Mutational analysis of a minibinder against a Pseudomonas copper-binding protein

The binder covered a helical surface of its target, a four-helix bundle copper-binding protein from Pseudomonas. This surface was a strip of valine, leucine and alanine side chains, bordered by polar and charged residues, with a tyrosine at one end and glutamates toward the other. Every structure and every effect on binding reported here came from computation rather than experiment.

Target sequence: MERYKYLDSITAYNSCASACEHCASVCLTEKKAECFRCIQLCRDCADLCRLTATLMLRDSDYAAVASQLCRVACLACAEECALHASAHCQECARSCQVCAEEPSLEQV

Starting sequence of the 79-residue minibinder: GVEELEREIRATRLRMFFRRRRMGALREVFRQLLAMTDDEEVKEMLIEQLDEHEEEYHEGMRELRRALRELIREKRRAQ

Backbone model:
């Protein structure tokens, strides 16, 4: 039961990380100056999402604060990506919003 | 035109929505870090950093509210 609930959160973090990596990768190939901020935020968000998922699986003492920092990064990424019309940016923004809504472990 | 003004209004509201939520999450990060730290110098540094983020957030929100009011005013004049 507990691992099942964590698996849902871990799935959301990993999905967000994948969406952000894809978004950053596509933006890099487009080589547009307006994409620089999006690339920075997506890479940071992807790293923090993967770290958070790992720490949750490990039942780390740091999982709660990592999830909150990840939420900060996801919301910054969602703000930037939501302003871009491209499908990959919109999907990234939506995934980041879903990820930002995952419950904090500290709230238990 | 009016369509462009409407797009700018929506974008400004969207920025405010995300920035408000982001600041809330950032406050929680600092709350948790302060709870994990016993070192007085580290606590003072964290409080100072949080204060800087709060000042930036509030100034940014004032600017966005000001811009939103002007955009709404411009849209009314264009009608």
């Amino acid at each position: 039961m507990e691992r099942y609930k964590y698996l849902d959160s871990i799935t959301a973090y990993n999905s967000c990380a994948s969406a952000c990596e894809h978004c950053a990768s596509v933006c890099l190939t487009e080589k547009k100056a307006e994409c620089f901020r999006c690339i920075q935020l997506c890479r940071d968000c992807a790293d923090l999402c993967r770290l958070t998922a790992t720490l949750m699986l490990r039942d780390s003492d740091y999982a709660a604060v990592a999830s909150q920092l990840c939420r900060v990064a996801c919301l910054a990424c969602a703000e930037e990506c939501a302003l871009h019309a491209s499908a990959h940016c919109q999907e990234c923004a939506r995934s980041c919003q879903v990820c930002a809504e995952e419950p904090s472990l500290e709230q238990v | 035109g009016v369509e462009e003004l409407e797009r700018e209004i929506r974008a400004t509201r969207l920025r405010m929505f995300f920035r408000r939520r982001r600041m809330g999450a950032l406050r929680e990060v600092f709350r948790q870090l302060l709870a994990m730290t016993d070192d007085e110098e580290v606590k003072e540094m964290l409080i100072e950093q949080l204060d800087e983020h709060e000042e930036e957030y509030h100034e940014g929100m004032r600017e966005l509210r000001r811009a939103l009011r002007e955009l709404i005013r411009e849209k009314r004049r264009a009608q």

The starting binder engaged the target through its first helix. Its Arg15, Phe18, Arg19 and Arg22 gathered around target Glu79, while its Arg21 paired with target Glu101. Farther along, binder Ala25, Leu26, Glu28, Val29, Gln32, Leu33 and Met36 followed the target from Val72 back to Tyr62. Each variant was made from, and compared with, the current lead, which was initially the starting design. All mutations were in the binder.

Predicted binding affinity following F18L turned out about the same. Leucine lay against target Ala78, Glu79 and Gln97 just as phenylalanine had, suggesting that an aromatic ring was dispensable there. Elsewhere, binder Arg15 gained a salt bridge to target Glu79, while binder Arg21 came near the similarly charged target Arg71. The mutation was not kept.

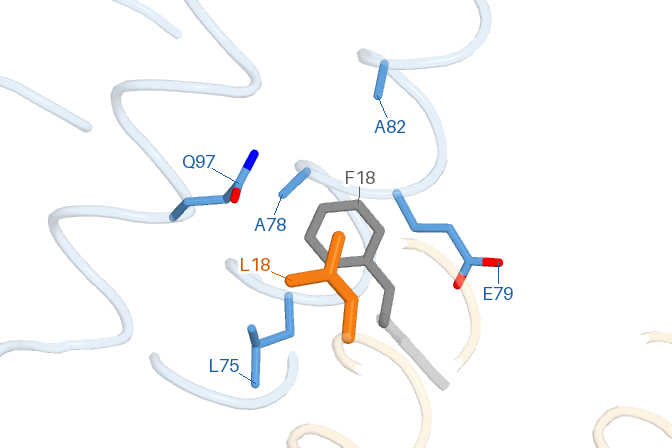
F18L beside target Ala78, Glu79 and Gln97, with the old side chain in gray, the new one in orange and target residues in blue. Here and below, any dashes link polar atoms that lie close in one sampled model; a bond that most other predictions lack is treated as absent in the text.

R15V/F18L/V29A rendered the binder less potent in predicted binding, and the variant could not be placed reliably on the target. It removed the arginine next to target Glu79 and shortened the valine that had rested on target Gln68 and Leu69. Because F18L alone had been tolerated, the other two mutations were the likelier causes.

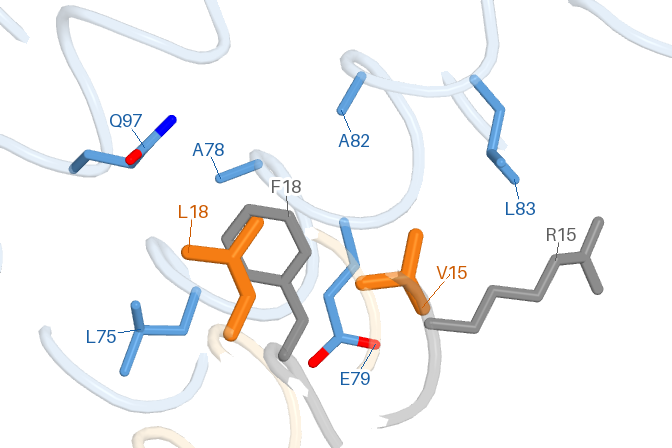
F18L and R15V near target Ala78, Glu79, Leu83 and Gln97.

Against the target, R19N made for a worse predicted binder. Binder Arg19 had leaned on target Glu79 and formed a salt bridge with it, an interaction that the shorter, neutral asparagine could not reproduce. No dependable binding mode emerged, but this single mutation suggested that the position needed arginine's charge, its reach or both.

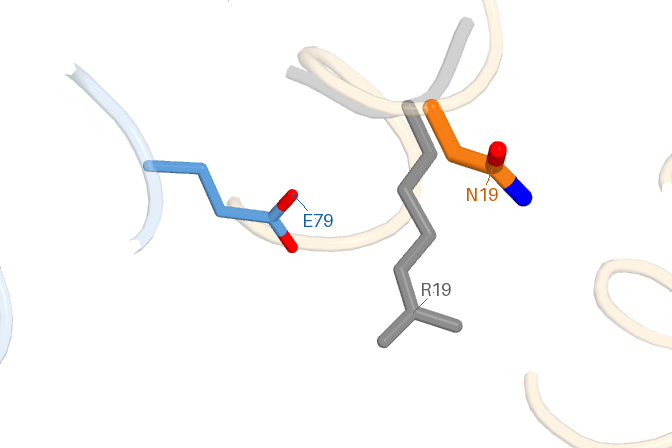
R19N with target Glu79.

For modelled binding to the target, F18V/R22N/V29F was harmful. Binder Arg22 had stretched across target Val72, Leu75 and Ala76 to pair with Glu79, and asparagine offered neither that length nor that charge. The variant also shrank binder position 18 and put a bulky ring where valine had met target Gln68 and Leu69. Its placement was uncertain, and any of these changes could have contributed.

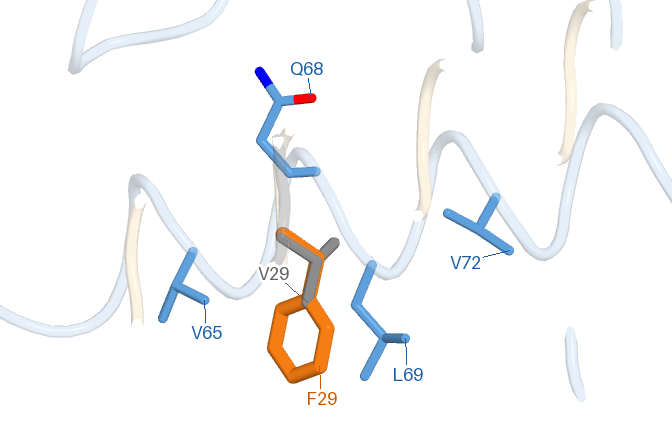
V29F near target Val65, Gln68, Leu69 and Val72, with the variant superimposed on the earlier design's pose.

The computed effect of R15Y/R19K/Q32N was a probable impairment of binding. Two arginines beside target Glu79 were replaced, with only lysine preserving a positive charge. Binder Gln32, which had touched target Val65 and hydrogen-bonded to its backbone, was shortened by one carbon. Both ends of the interface may have suffered, although the modelled complex was too uncertain to show this.

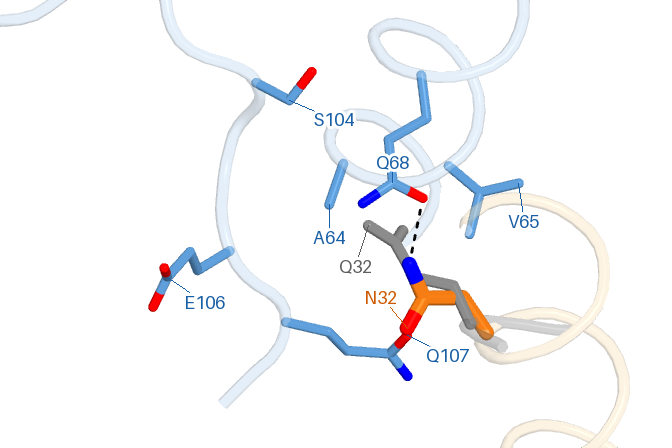
Q32N near target Ala64, Val65 and Gln68.

Predicted affinity following F18Y/R21M turned out higher, and this variant became the current lead. Binder Tyr18 kept the contacts of phenylalanine, reached target Leu75 and added a hydrogen bond to target Gln97. Binder Met21 gave up the salt bridge to target Glu101 but stayed against Leu75, a suitable partner for a nonpolar side chain. Binder Arg15 also gained a salt bridge to target Glu79, as it had without benefit in F18L. Neither mutation could be credited separately.

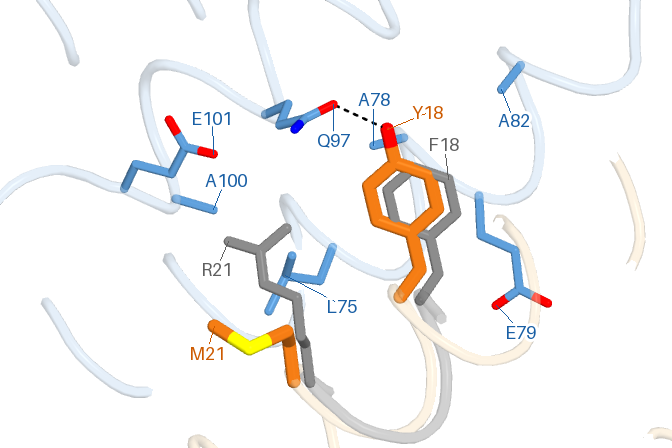
F18Y and R21M among target Leu75, Glu79, Gln97 and Glu101.

R15E/F17Y/L33I was predicted to render the binder far less potent, and left it without a well-defined position on the target. Glutamate reversed the charge of a side chain that had paired with target Glu79, making repulsion a plausible cause. Binder Phe17 had only grazed target Gln97, and binder Leu33 had rested on target Val65, but effects at those positions could not be excluded.

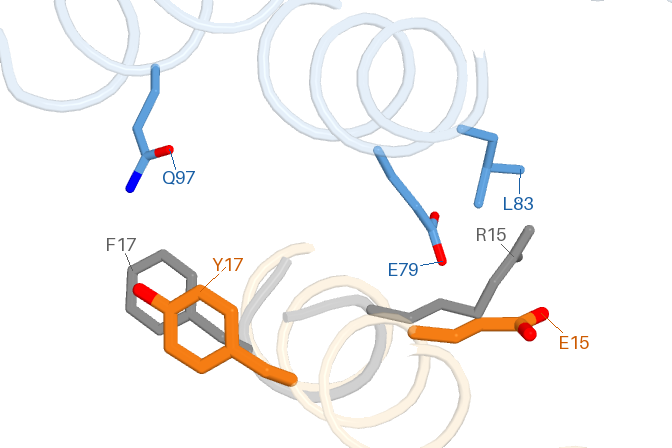
R15E and F17Y with target Glu79, Leu83 and Gln97.

F17R/Y18L/G24A/Q32M made for a better predicted binder, and all four mutations were carried forward. Binder Met32 lost the hydrogen bond to the backbone of target Val65 but lay against Gln68 as well as Ala64 and Val65, plausibly suiting this largely nonpolar patch. Binder Leu18 still touched target Ala78, Glu79 and Gln97, without tyrosine's hydrogen bond or Leu75 contact. Binder Arg17 and Ala24 made no persistent target contact, although replacing glycine with alanine may have steadied the helix. The source of the gain was not isolated.

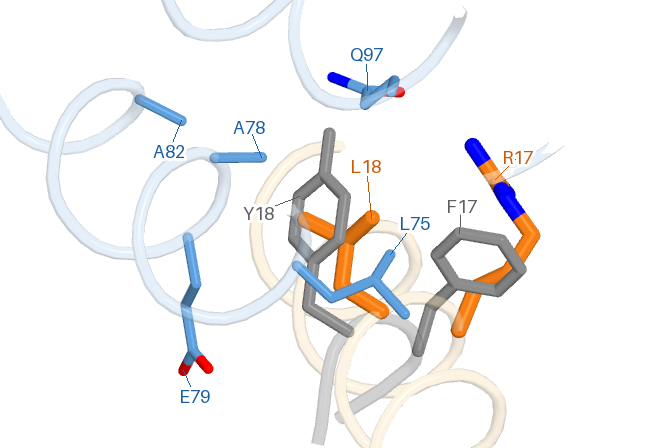
Y18L and F17R near target Leu75, Ala78, Glu79 and Gln97.

For predicted binding, L18Y/R22K/E28W was very harmful, and no reliable complex was obtained. Tyrosine had been accommodated at binder position 18 earlier, which pointed toward the other mutations. Lysine kept the charge of binder Arg22 but lacked its broad guanidinium group for pairing with target Glu79. Tryptophan added considerable bulk where binder Glu28 had met target Gln68.

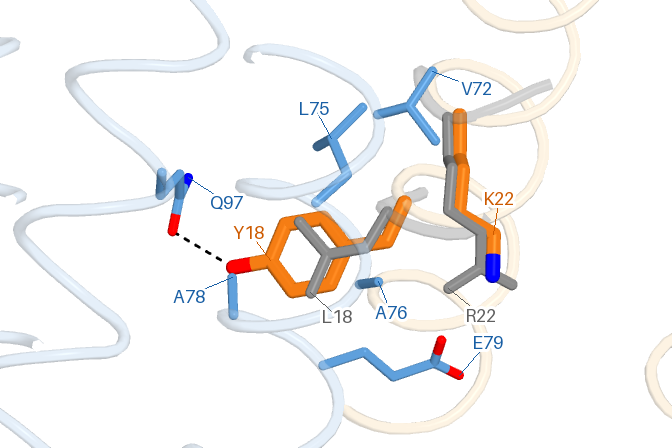
R22K and L18Y with target Val72, Leu75, Glu79 and Gln97.

R19K/M21F/E28T amounted to a large impairment of computed binding. Binder Lys19 retained the salt bridge to target Glu79 but no longer nestled against that residue. Binder Phe21 touched target Arg71 in addition to Leu75, and binder Thr28 preserved the contact with target Gln68. Looser packing at Glu79 may have mattered, but these modest differences did not explain so large a loss.

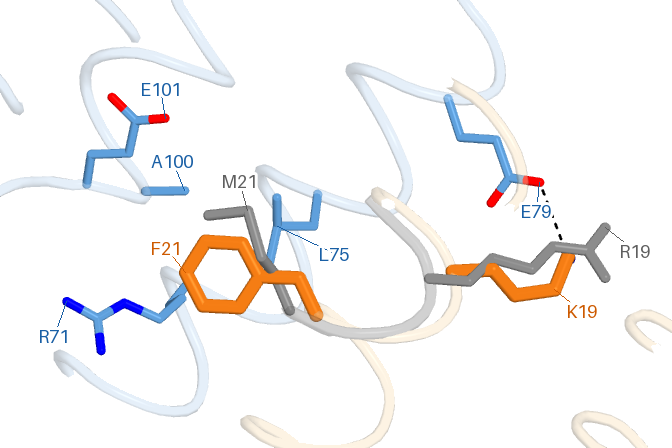
M21F and R19K with target Arg71, Leu75 and Glu79.

Expected affinity following R22L/L33Q turned out much lower. Leucine could in principle suit the nonpolar patch of target Val72, Leu75 and Ala76, but it could not replace the salt bridge from binder Arg22 to target Glu79. Binder Leu33 had only brushed target Val65 in the current lead, so losing the arginine seemed the likelier cause. The variant's own contacts could not be established.

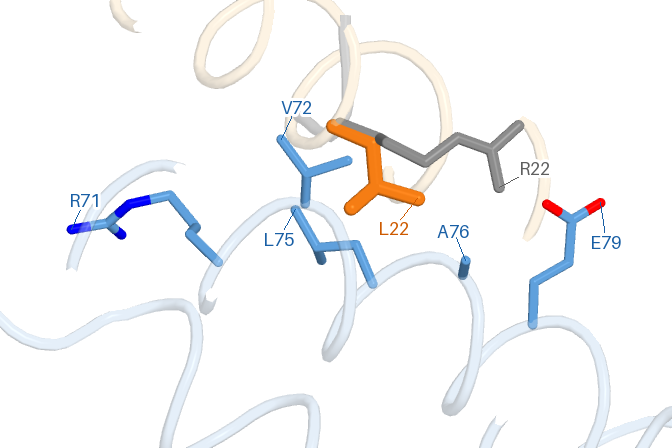
R22L beside target Val72, Leu75, Ala76 and Glu79, with the variant overlaid on the earlier design's pose.

R19K/R22W/V29S rendered the binder far less potent in modelled binding, with no trustworthy placement on the target. Two arginines that had paired with target Glu79 gave way to a lysine and a large neutral ring. Serine also replaced the valine lying against target Gln68 and Leu69, so charge pairing and nonpolar packing were probably weakened together.

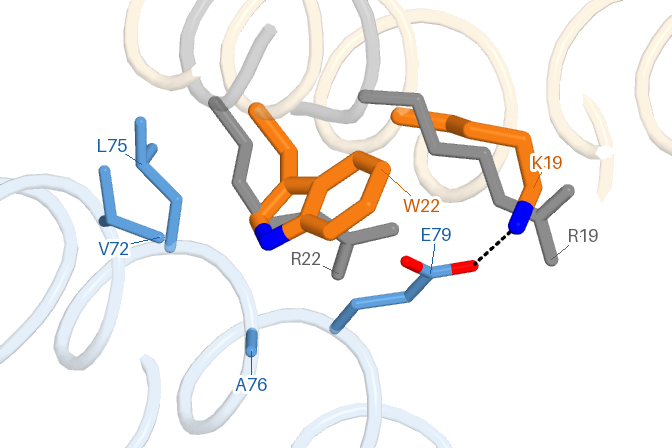
R22W and R19K with target Val72, Leu75, Ala76 and Glu79.

Against the target, R19K/R22L/A25V made for a much worse predicted binder. The same two arginine partners of target Glu79 were replaced, and binder Ala25, which had sat against target Arg71, became a branched residue less suited to a helix. Crowding there was possible, but the binding mode was too uncertain to judge.

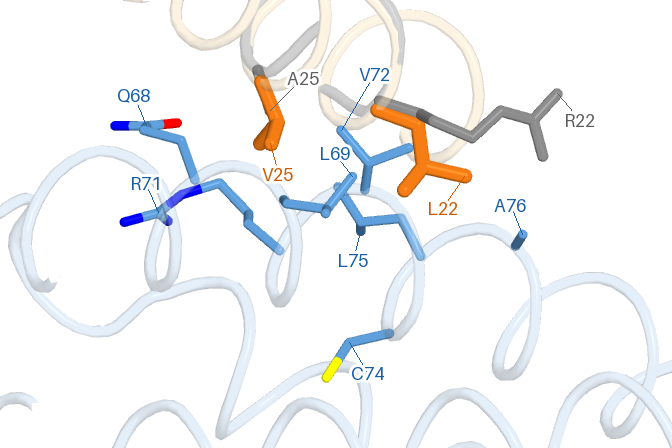
R22L and A25V near target Arg71, Val72 and Leu75, with the variant superimposed on the earlier design's pose.

For computed binding, R15H/M21K/R22H was harmful. Binder His15 touched target Glu79 and hydrogen-bonded to it, and binder His22 still covered target Val72, Leu75 and Ala76, but neither formed a salt bridge. Binder Lys21 remained on target Leu75. Elsewhere, binder Ala25 gained contact with target Val72 and a backbone hydrogen bond to Gln68, while binder Val29 lost touch with target Leu69. Since histidine is mostly uncharged at neutral pH, the result suggested that packing and hydrogen bonds did not make up for positive charge around Glu79.

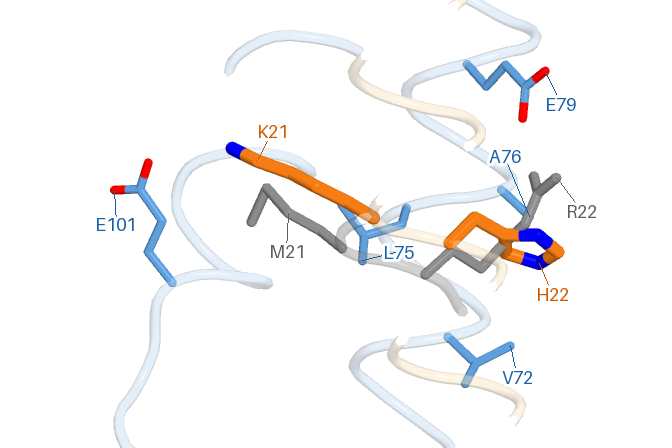
R22H and M21K among target Val72, Leu75, Glu79 and Glu101.

The computed effect of A11L was a probable improvement in binding, and the mutation joined the current lead. Alanine had made no lasting contact with the target, whereas the longer leucine reached target Ala82. This single mutation apparently extended the interface by adding nonpolar contact just beyond the charged cluster at target Glu79.

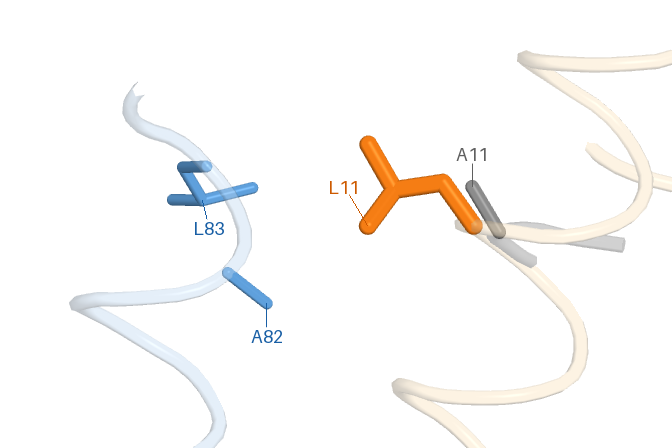
A11L with target Ala82 and Leu83.

Predicted affinity following R10A/M45A/A67R turned out higher, and these mutations were retained. Position 10 lay in the binder's first helix and positions 45 and 67 in its second, and none contacted the target consistently before or after mutation. Direct contacts therefore did not explain the gain, which may have reflected a change in the binder's own fold or charge distribution.

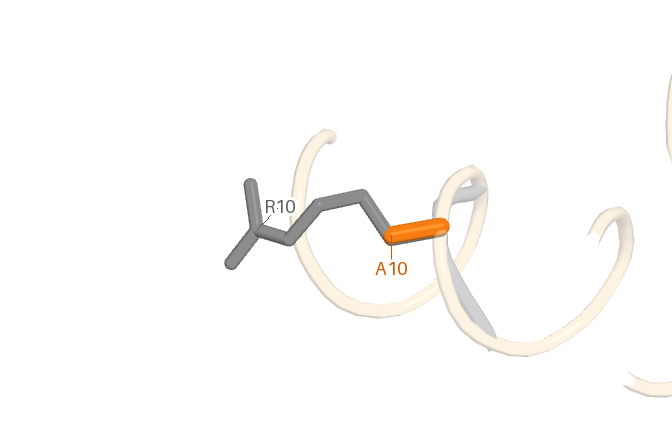
R10A, with no target residue close enough to be drawn.

This last variant was the best design overall, and its predicted binding was far better than that of the starting design. It carried R10A/A11L/F17R/F18L/R21M/G24A/Q32M/M45A/A67R.

Final sequence: GVEELEREIALTRLRMRLRRMRMAALREVFRMLLAMTDDEEVKEALIEQLDEHEEEYHEGMRELRRRLRELIREKRRAQ

Its interface was modelled with confidence, with binder Arg15, Arg19 and Arg22 all forming salt bridges to target Glu79, and Arg15 also touching target Leu83. At the edges, binder Arg17 hydrogen-bonded to target Gln97 and paired with Glu101, although it had made no stable contact when introduced, and binder Arg31 paired with target Glu106. No variant isolated the value of these peripheral contacts.

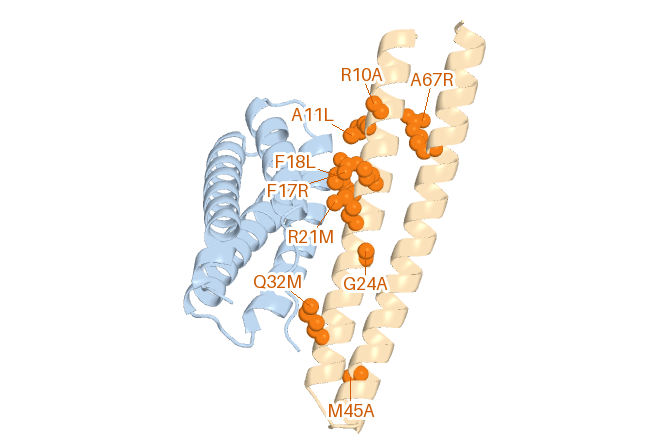
The final complex, with the target in pale blue, the binder in pale orange and side chains that differ from the starting design as orange spheres.

Taken together, the predictions favored a helix presenting arginines at positions 15, 19 and 22 to target Glu79, with Arg22 also spanning target Val72, Leu75 and Ala76. Every variant that replaced any of them fared worse, even with lysine or histidine, although only Arg19 was mutated alone. Around this center, the predictions favored leucine at binder position 11 against target Ala82, and accepted leucine, phenylalanine or tyrosine at position 18. Methionines at binder positions 21 and 32, facing target Leu75 and the Val65 patch respectively, were supported only in combination with other mutations. Binder Ala25, Leu26, Glu28, Val29 and Met36 completed the strip toward target Tyr62. The main changes to avoid were neutral, acidic or shorter side chains in place of the arginines facing Glu79. Substitutions at binder positions 25, 28, 29 and 33 also appeared only in variants with poorer predicted binding, but each came with the loss of one of those arginines, so their own cost remained unknown.